The target was an archaeal metal-dependent transcriptional regulator, or possibly a single domain of one. Target sequence: MTNPEKLHVEQKHKISTEMYLKIIFLLKEETGEDPKPVDVVKELGISKGSVSEMLKKLVDEGYIQYESYGKITLTDKGLEHAKNVVRKYLVIKHFLKDILKISPETVHDEACNLEHAFSDESIAKLNILLKLMEKGL

Its site was mostly helical, with hydrophobic side chains lying among charged ones. The binder was a nanobody, numbered here sequentially along its chain rather than by an antibody scheme. Starting sequence: QVQLQESGGGLVQPGGSLRLSCAASGSDLIFVDRGWYRQAPGKQREPVAISKADGTTEYAEPVKGRFTISRDNAQNKVYLQMNSLKPEDTAVYYCWLKGIYLGRESWGQGTQVTVSS

Predicted starting complex, target first:
Amino acid sequence: MTNPEKLHVEQKHKISTEMYLKIIFLLKEETGEDPKPVDVVKELGISKGSVSEMLKKLVDEGYIQYESYGKITLTDKGLEHAKNVVRKYLVIKHFLKDILKISPETVHDEACNLEHAFSDESIAKLNILLKLMEKGL
Amino acid sequence: QVQLQESGGGLVQPGGSLRLSCAASGSDLIFVDRGWYRQAPGKQREPVAISKADGTTEYAEPVKGRFTISRDNAQNKVYLQMNSLKPEDTAVYYCWLKGIYLGRESWGQGTQVTVSS
């Protein structure tokens, strides 16, 4: 059934969804305020048109609520997805930095790429392994 | 902006214990590094204990085995249990928070810990 080109497009949408939700969540967590579309444009470094188009898709898919010229808020669905992506990022970053000793200048980017590839099960097992290794240190 | 408030400082004799608490307000603060720094008279502010967002902890060498950091994300609090206190632990202790994305740091006002006979 799976067409490689169709799988590629679906994976790009998944990655974009996770990236947007993660950034919206982390901006709110660190600033204390719900972000606006301009904040997302700034953080992603892409066009206003691309951001506007993706935000509409995220509203339609039930991940966010967005008011014209207003703030972007996560729905419960969006919040849970964002938290899950950040948890994966942190587990992977810890592994790359502290176990593999990857250089600091590449750890962030590598963890950001890998967070979309790891399943919930893989992250859970990796986290257990990391905690056992910390006790052995 | 996140607001941090320390409590639990005071005067204690050598060998005694204190427990510092830091309350945070603002967002949920789940995915942040949190910790404690201290500044003794005439010295630079230095890290004491850090609870990282990934769940690991780091301690300065002079306090290892004596101090324990813990956090309660549900209450937005972080704690520093200080046991076997020594006169050289005398300092102002600052609660500290750092975001994992923007790297913004937030500091409390400080609480005085004095270890003296």

All structures and binding outcomes were computed, and none was measured in the lab. At the start, binder CDR1 lay against target F25, E29 and the helix around V86, CDR2 met target L90 and H94, and CDR3 covered target L26, L27 and E30. Each trial was made on, and compared with, the baseline, meaning the best design up to that point.

Trial 1 combined A53L in CDR2 with G103H in CDR3. The alanine had rested on target L90, and the glycine had grazed target E30. This variant's predicted binding was weaker than the baseline's. Binder L53 stayed on L90 and H103 made a backbone hydrogen bond to E30, but framework Q1 lost its backbone bond with target T31. The added bulk may have nudged the binder out of place.

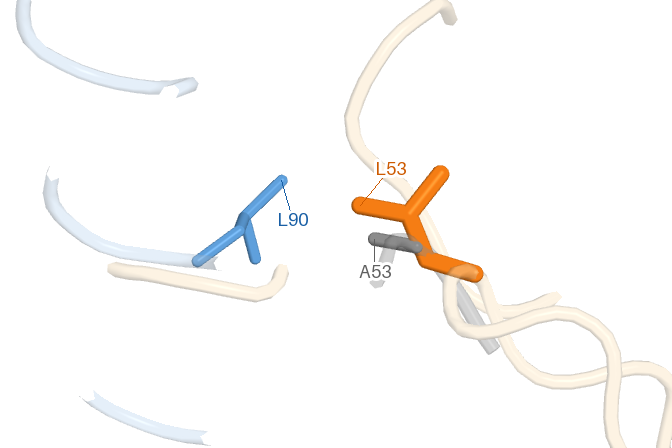
A53L beside target L90, with the old side chain gray, the new one orange and the target blue. The close-ups each come from a single predicted structure, whose polar contacts are dashed; the text follows the consensus of the predictions, so the two can differ.

Trial 2 paired A53K with Y101N in CDR3. The alanine had touched target L90, while the tyrosine had lain against target L26 and E43 and hydrogen-bonded to E43 and E30. For predicted binding, the pair was highly detrimental. The binder could not be placed reliably, so there were no new contacts to explain the loss.

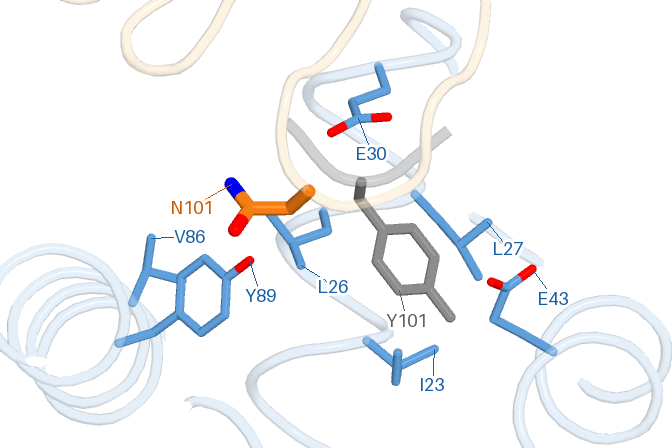
Y101N with target I23, L26, L27, E30 and E43.

Trial 3 made L29V in CDR1, where the leucine had only brushed target E29. Predicted affinity increased, and the variant became the baseline. The valine settled against E29, suggesting that a shorter, beta-branched side chain fitted this spot more closely.

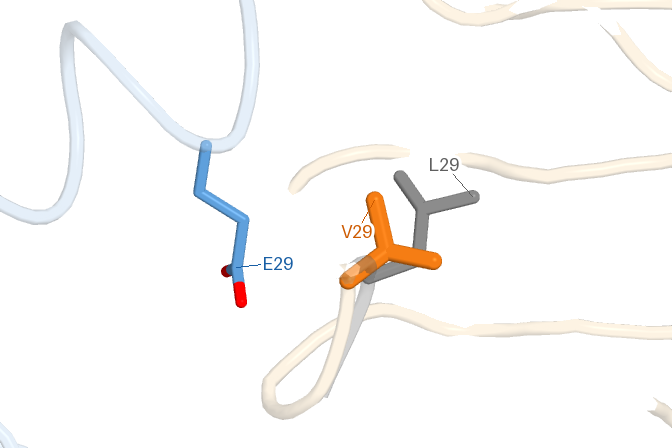
L29V beside target E29.

Trial 4 made I100Q in CDR3. The isoleucine had sat against target L26, Y89 and L90, with a backbone hydrogen bond to E30. The replacement weakened predicted binding. Glutamine only skimmed the target, and binder Y101 left target E43 for K22, H108 and C112. A polar amide was probably a poor match for this hydrophobic patch.

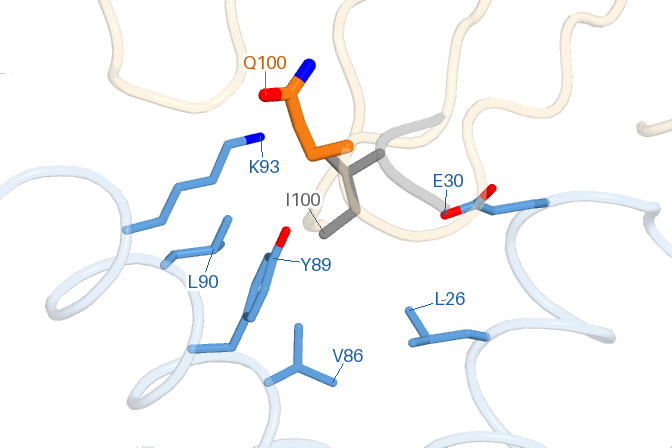
I100Q with target L26, E30, Y89, L90 and K93.

Trial 5 combined F31M in CDR1 with K52T in CDR2. The phenylalanine had nestled among target F25, K83, V86, R87 and L90, and the lysine had been near the like charge of target K97. The computed verdict was much worse binding. Methionine kept V86 and L90 but otherwise moved to target L26 and Y89, while binder I100 lost its hold on L26 and E30. New salt bridges, from binder D28 to target K83 and binder D54 to target K97, apparently could not offset the disturbed packing.

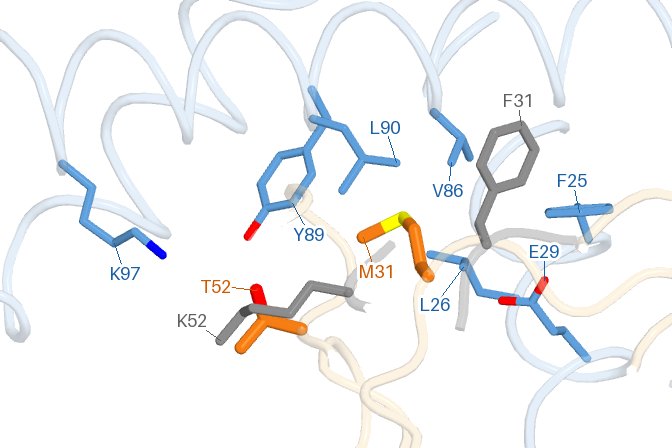
F31M and K52T with target F25, L26, V86, Y89, L90 and K97.

Trial 6 put F31V and K52M at the same positions, replacing the ring between target F25 and L90 and the charge near K97. Modelled binding for this variant was far weaker than the baseline's. Valine reached only target F25 and V86, and both it and binder V29 lost contact with target E29, although binder D54 again bridged to K97. Valine was probably too small, but its effect was not separated from that of K52M.

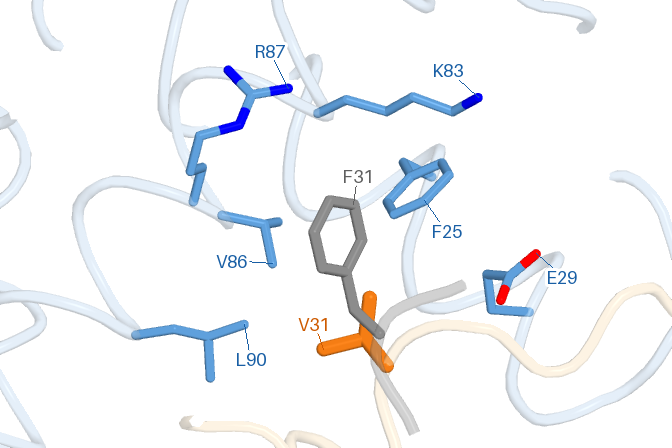
F31V with target F25, E29, K83, V86, R87 and L90.

Trial 7 joined G55S in CDR2 to Y101L. The glycine had made no lasting contact, whereas the tyrosine had touched target I23 and L26 and hydrogen-bonded to E43. In terms of predicted binding the pair was beneficial, and both replacements entered the baseline. Serine stayed clear of the target, while leucine gave up E43 and lay against I23, L26 and L27. Binder R104 gained a backbone bond to target E30 as binder I100 lost one. An aliphatic side chain on an aliphatic patch was a plausible reason, though serine may also have shaped its loop.

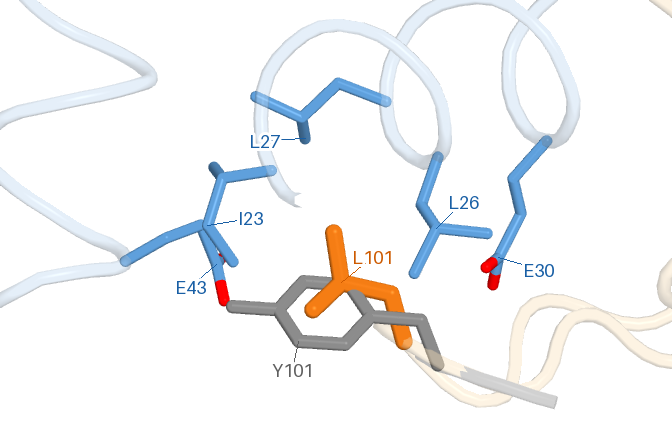
Y101L with target I23, L26, L27, E30 and E43.

Trial 8 made S27R in CDR1 and R104K in CDR3. The serine had hydrogen-bonded to the backbone of target E29, and the arginine had held target E30. Predicted affinity roughly matched the baseline's, and neither was kept. Binder R27 added contacts with target E30 and G32, and K104 preserved the arginine's contacts. The gains may have been cancelled as binder Q1 left target T31 and binder I100 left target Y89.

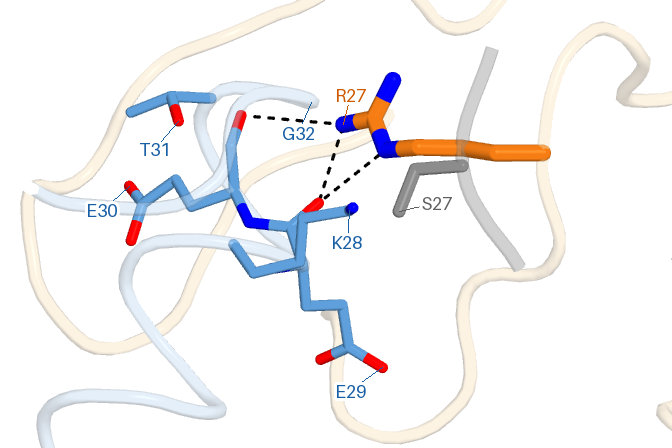
S27R with target K28, E29, E30, T31 and G32.

Trial 9 combined F31W with D54E in CDR2. The phenylalanine had occupied its hollow beside target F25 and V86, and the aspartate had touched target H94, near D98. The pair greatly weakened predicted binding. Tryptophan lost target R87, and the backbone bonds from binder positions 30 and 31 to target E29 disappeared. Glutamate added target L90, K93 and a salt bridge with K97. The larger ring may have pried CDR1 away.

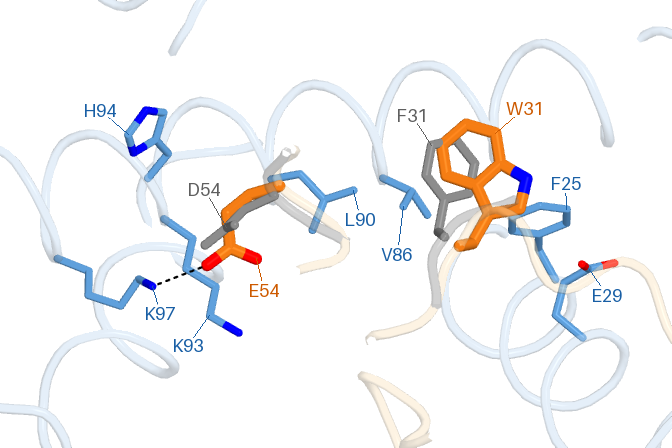
F31W and D54E with target F25, E29, V86, L90, H94 and K97.

Trial 10 paired D54E with G103M. The aspartate had rested on target H94, and the glycine's backbone had bonded to target E30. Binding was predicted to improve, and both were carried forward. Glutamate again reached target L90, K93 and K97 while keeping H94. Methionine hardly met E30, whose backbone bond with binder I100 returned as that with R104 went. The longer acid's packing and salt bridge seemed the likelier cause, despite nearby target D98, but neither replacement was tested alone.

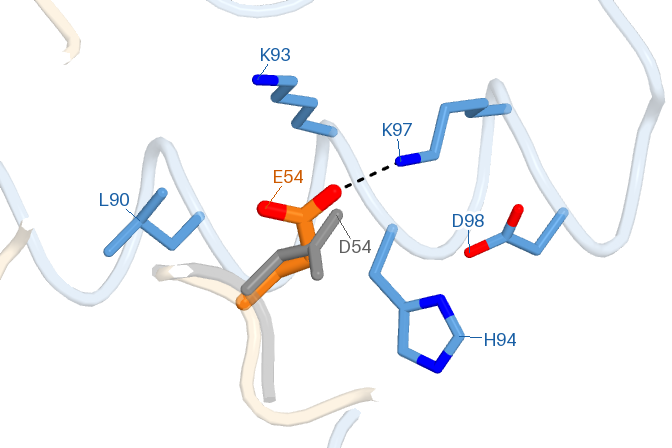
D54E with target L90, K93, H94, K97 and D98.

Trial 11 made E54F and L101I. The glutamate had bridged to target K97, and the leucine had covered target I23, L26 and L27. The resulting variant was expected to bind far more weakly than the baseline. The binder shifted, leaving phenylalanine on target L90 alone and isoleucine on target L26, V86 and Y89. Loss of the salt bridge, altered branching at position 101, or both could have unseated it.

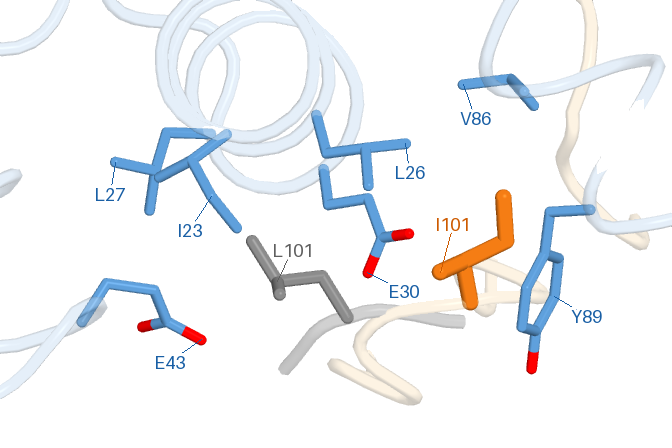
L101I with target I23, L26, L27, V86 and Y89.

Trial 12 made I30H in CDR1, where the isoleucine had bonded to target E29 through its backbone. As far as computed binding went, the replacement was about neutral, and it was not retained. Histidine kept that bond, and binder F31 gained packing against E29. A contact made by the main chain presumably depended little on the side chain.

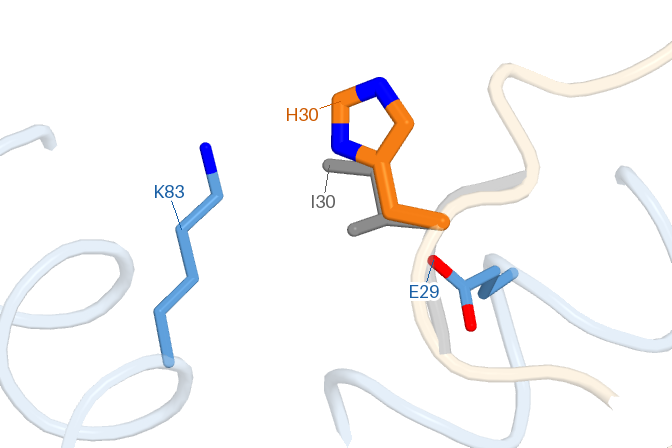
I30H with target E29 and K83.

Trial 13 made G99A in CDR3, at a glycine that had lightly touched target E30. Modelled affinity decreased relative to the baseline. Alanine pressed against E30 and binder F31 against target E29, so the contacts did not explain the drop. The loop may have needed glycine's backbone freedom.

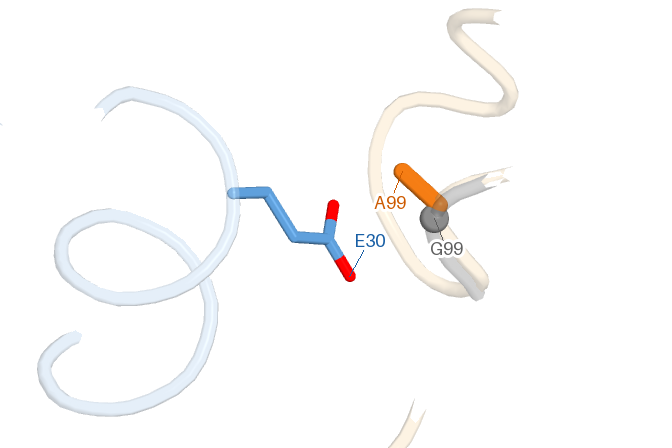
G99A beside target E30.

Trial 14 combined A53S with L101Y. The alanine had lain on target L90, and the leucine on target I23, L26 and L27. Together the replacements sharply weakened predicted binding. Serine still met L90, while tyrosine lost I23 and recovered its hydrogen bond to target E43. A hydroxyl against L90 and poorer cover of the aliphatic patch could both have contributed.

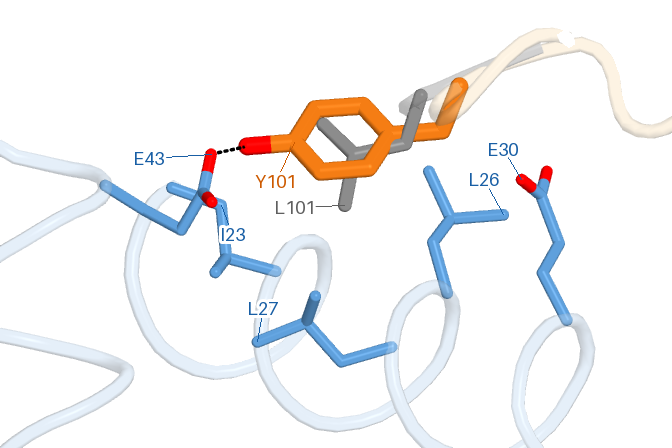
L101Y with target I23, L26, L27, E30 and E43.

Trial 15 paired V29L with T56S in CDR2. The valine had leaned on target E29, and the threonine on target H94. The prediction was for worse binding. Leucine made only glancing contact with E29, which binder V32 now touched, and serine had no stable partner. This agreed with the preference for valine in trial 3, so any cost of removing threonine's methyl group remained uncertain.

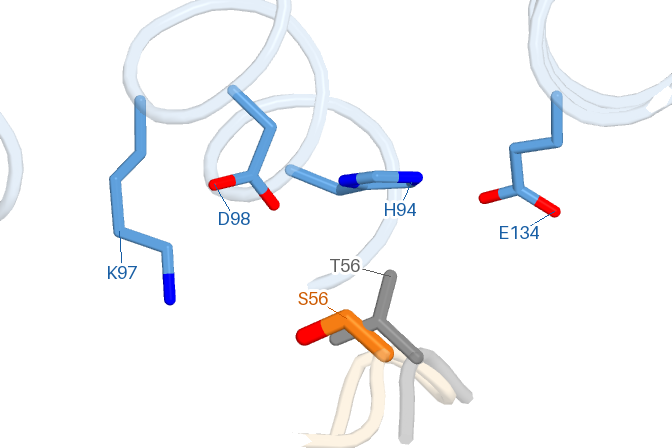
T56S with target H94, K97, D98 and E134.

Trial 16 made V29L and E54D. The valine had contacted target E29, and the glutamate target L90, K93, H94 and K97. This variant's computed binding was weaker than the baseline's. Leucine again scarcely reached E29, and aspartate kept H94 but lost the salt bridge while remaining near target D98. That fitted a need for the longer acid, although V29L alone might have accounted for the result.

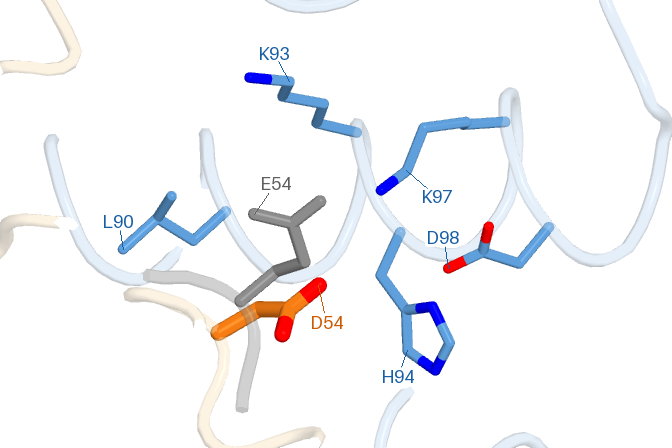
E54D with target L90, K93, H94, K97 and D98.

Trial 17 made T56L, at the threonine resting on target H94. For predicted binding this was essentially neutral, and the baseline stood. Leucine touched both H94 and target D98, but extra hydrocarbon beside a carboxylate probably offered little.

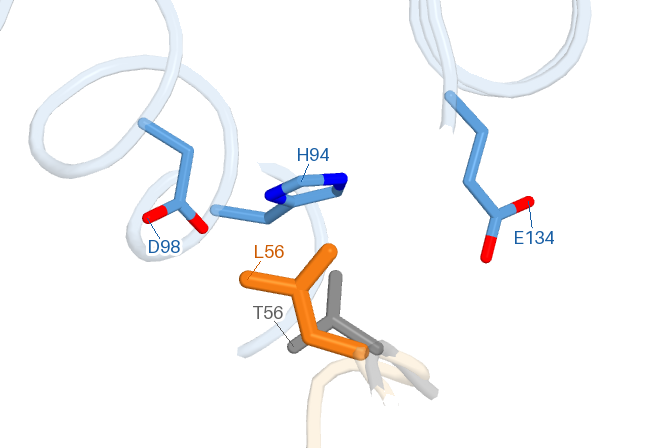
T56L with target H94, D98 and E134.

Trial 18 combined D28N in CDR1 with L102K in CDR3. The aspartate had grazed target E29, while the leucine had covered target L27 and made a backbone bond to E30. Predicted affinity fell far below the baseline's. Asparagine behaved much like aspartate, but lysine held no lasting contact, and binder L101 slipped off target I23. A charge at this hydrophobic patch was the likelier cause, though it was not isolated.

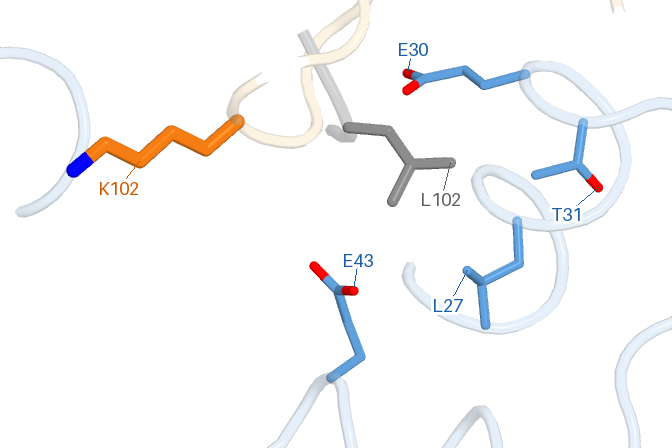
L102K with target L27, E30, T31 and E43.

The best design overall came from trial 10 and carried L29V, D54E, G55S, Y101L and G103M. Its predicted binding was far better than the starting design's, and its interface was modelled with confidence. Final sequence: QVQLQESGGGLVQPGGSLRLSCAASGSDVIFVDRGWYRQAPGKQREPVAISKAESTTEYAEPVKGRFTISRDNAQNKVYLQMNSLKPEDTAVYYCWLKGILLMRESWGQGTQVTVSS

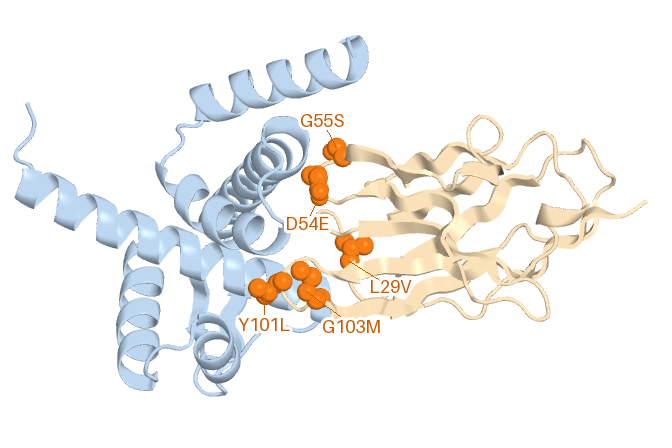
The whole final complex, with the target pale blue, the binder pale orange and the side chains that differ from the start as orange spheres.

The predictions favored a binder with hydrophobic anchors and backbone hydrogen bonds to target E29, E30 and T31. In CDR1, that meant phenylalanine at 31, between target F25 and the helix around V86, and a compact valine at 29. In CDR3, it meant isoleucine at 100 and leucines at 101 and 102 to cover target I23, L26, L27 and Y89, with glycine at 99. In CDR2, it meant a small alanine at 53 against target L90 and a glutamate at 54 long enough to reach target K97. Binder positions 27, 30, 56 and 104 tolerated some change without predicted gain. The predictions argued against glutamine at 100 and alanine at 99 and, on the evidence of paired replacements only, against resizing binder F31, exchanging A53, or putting polar or charged side chains at 101 and 102.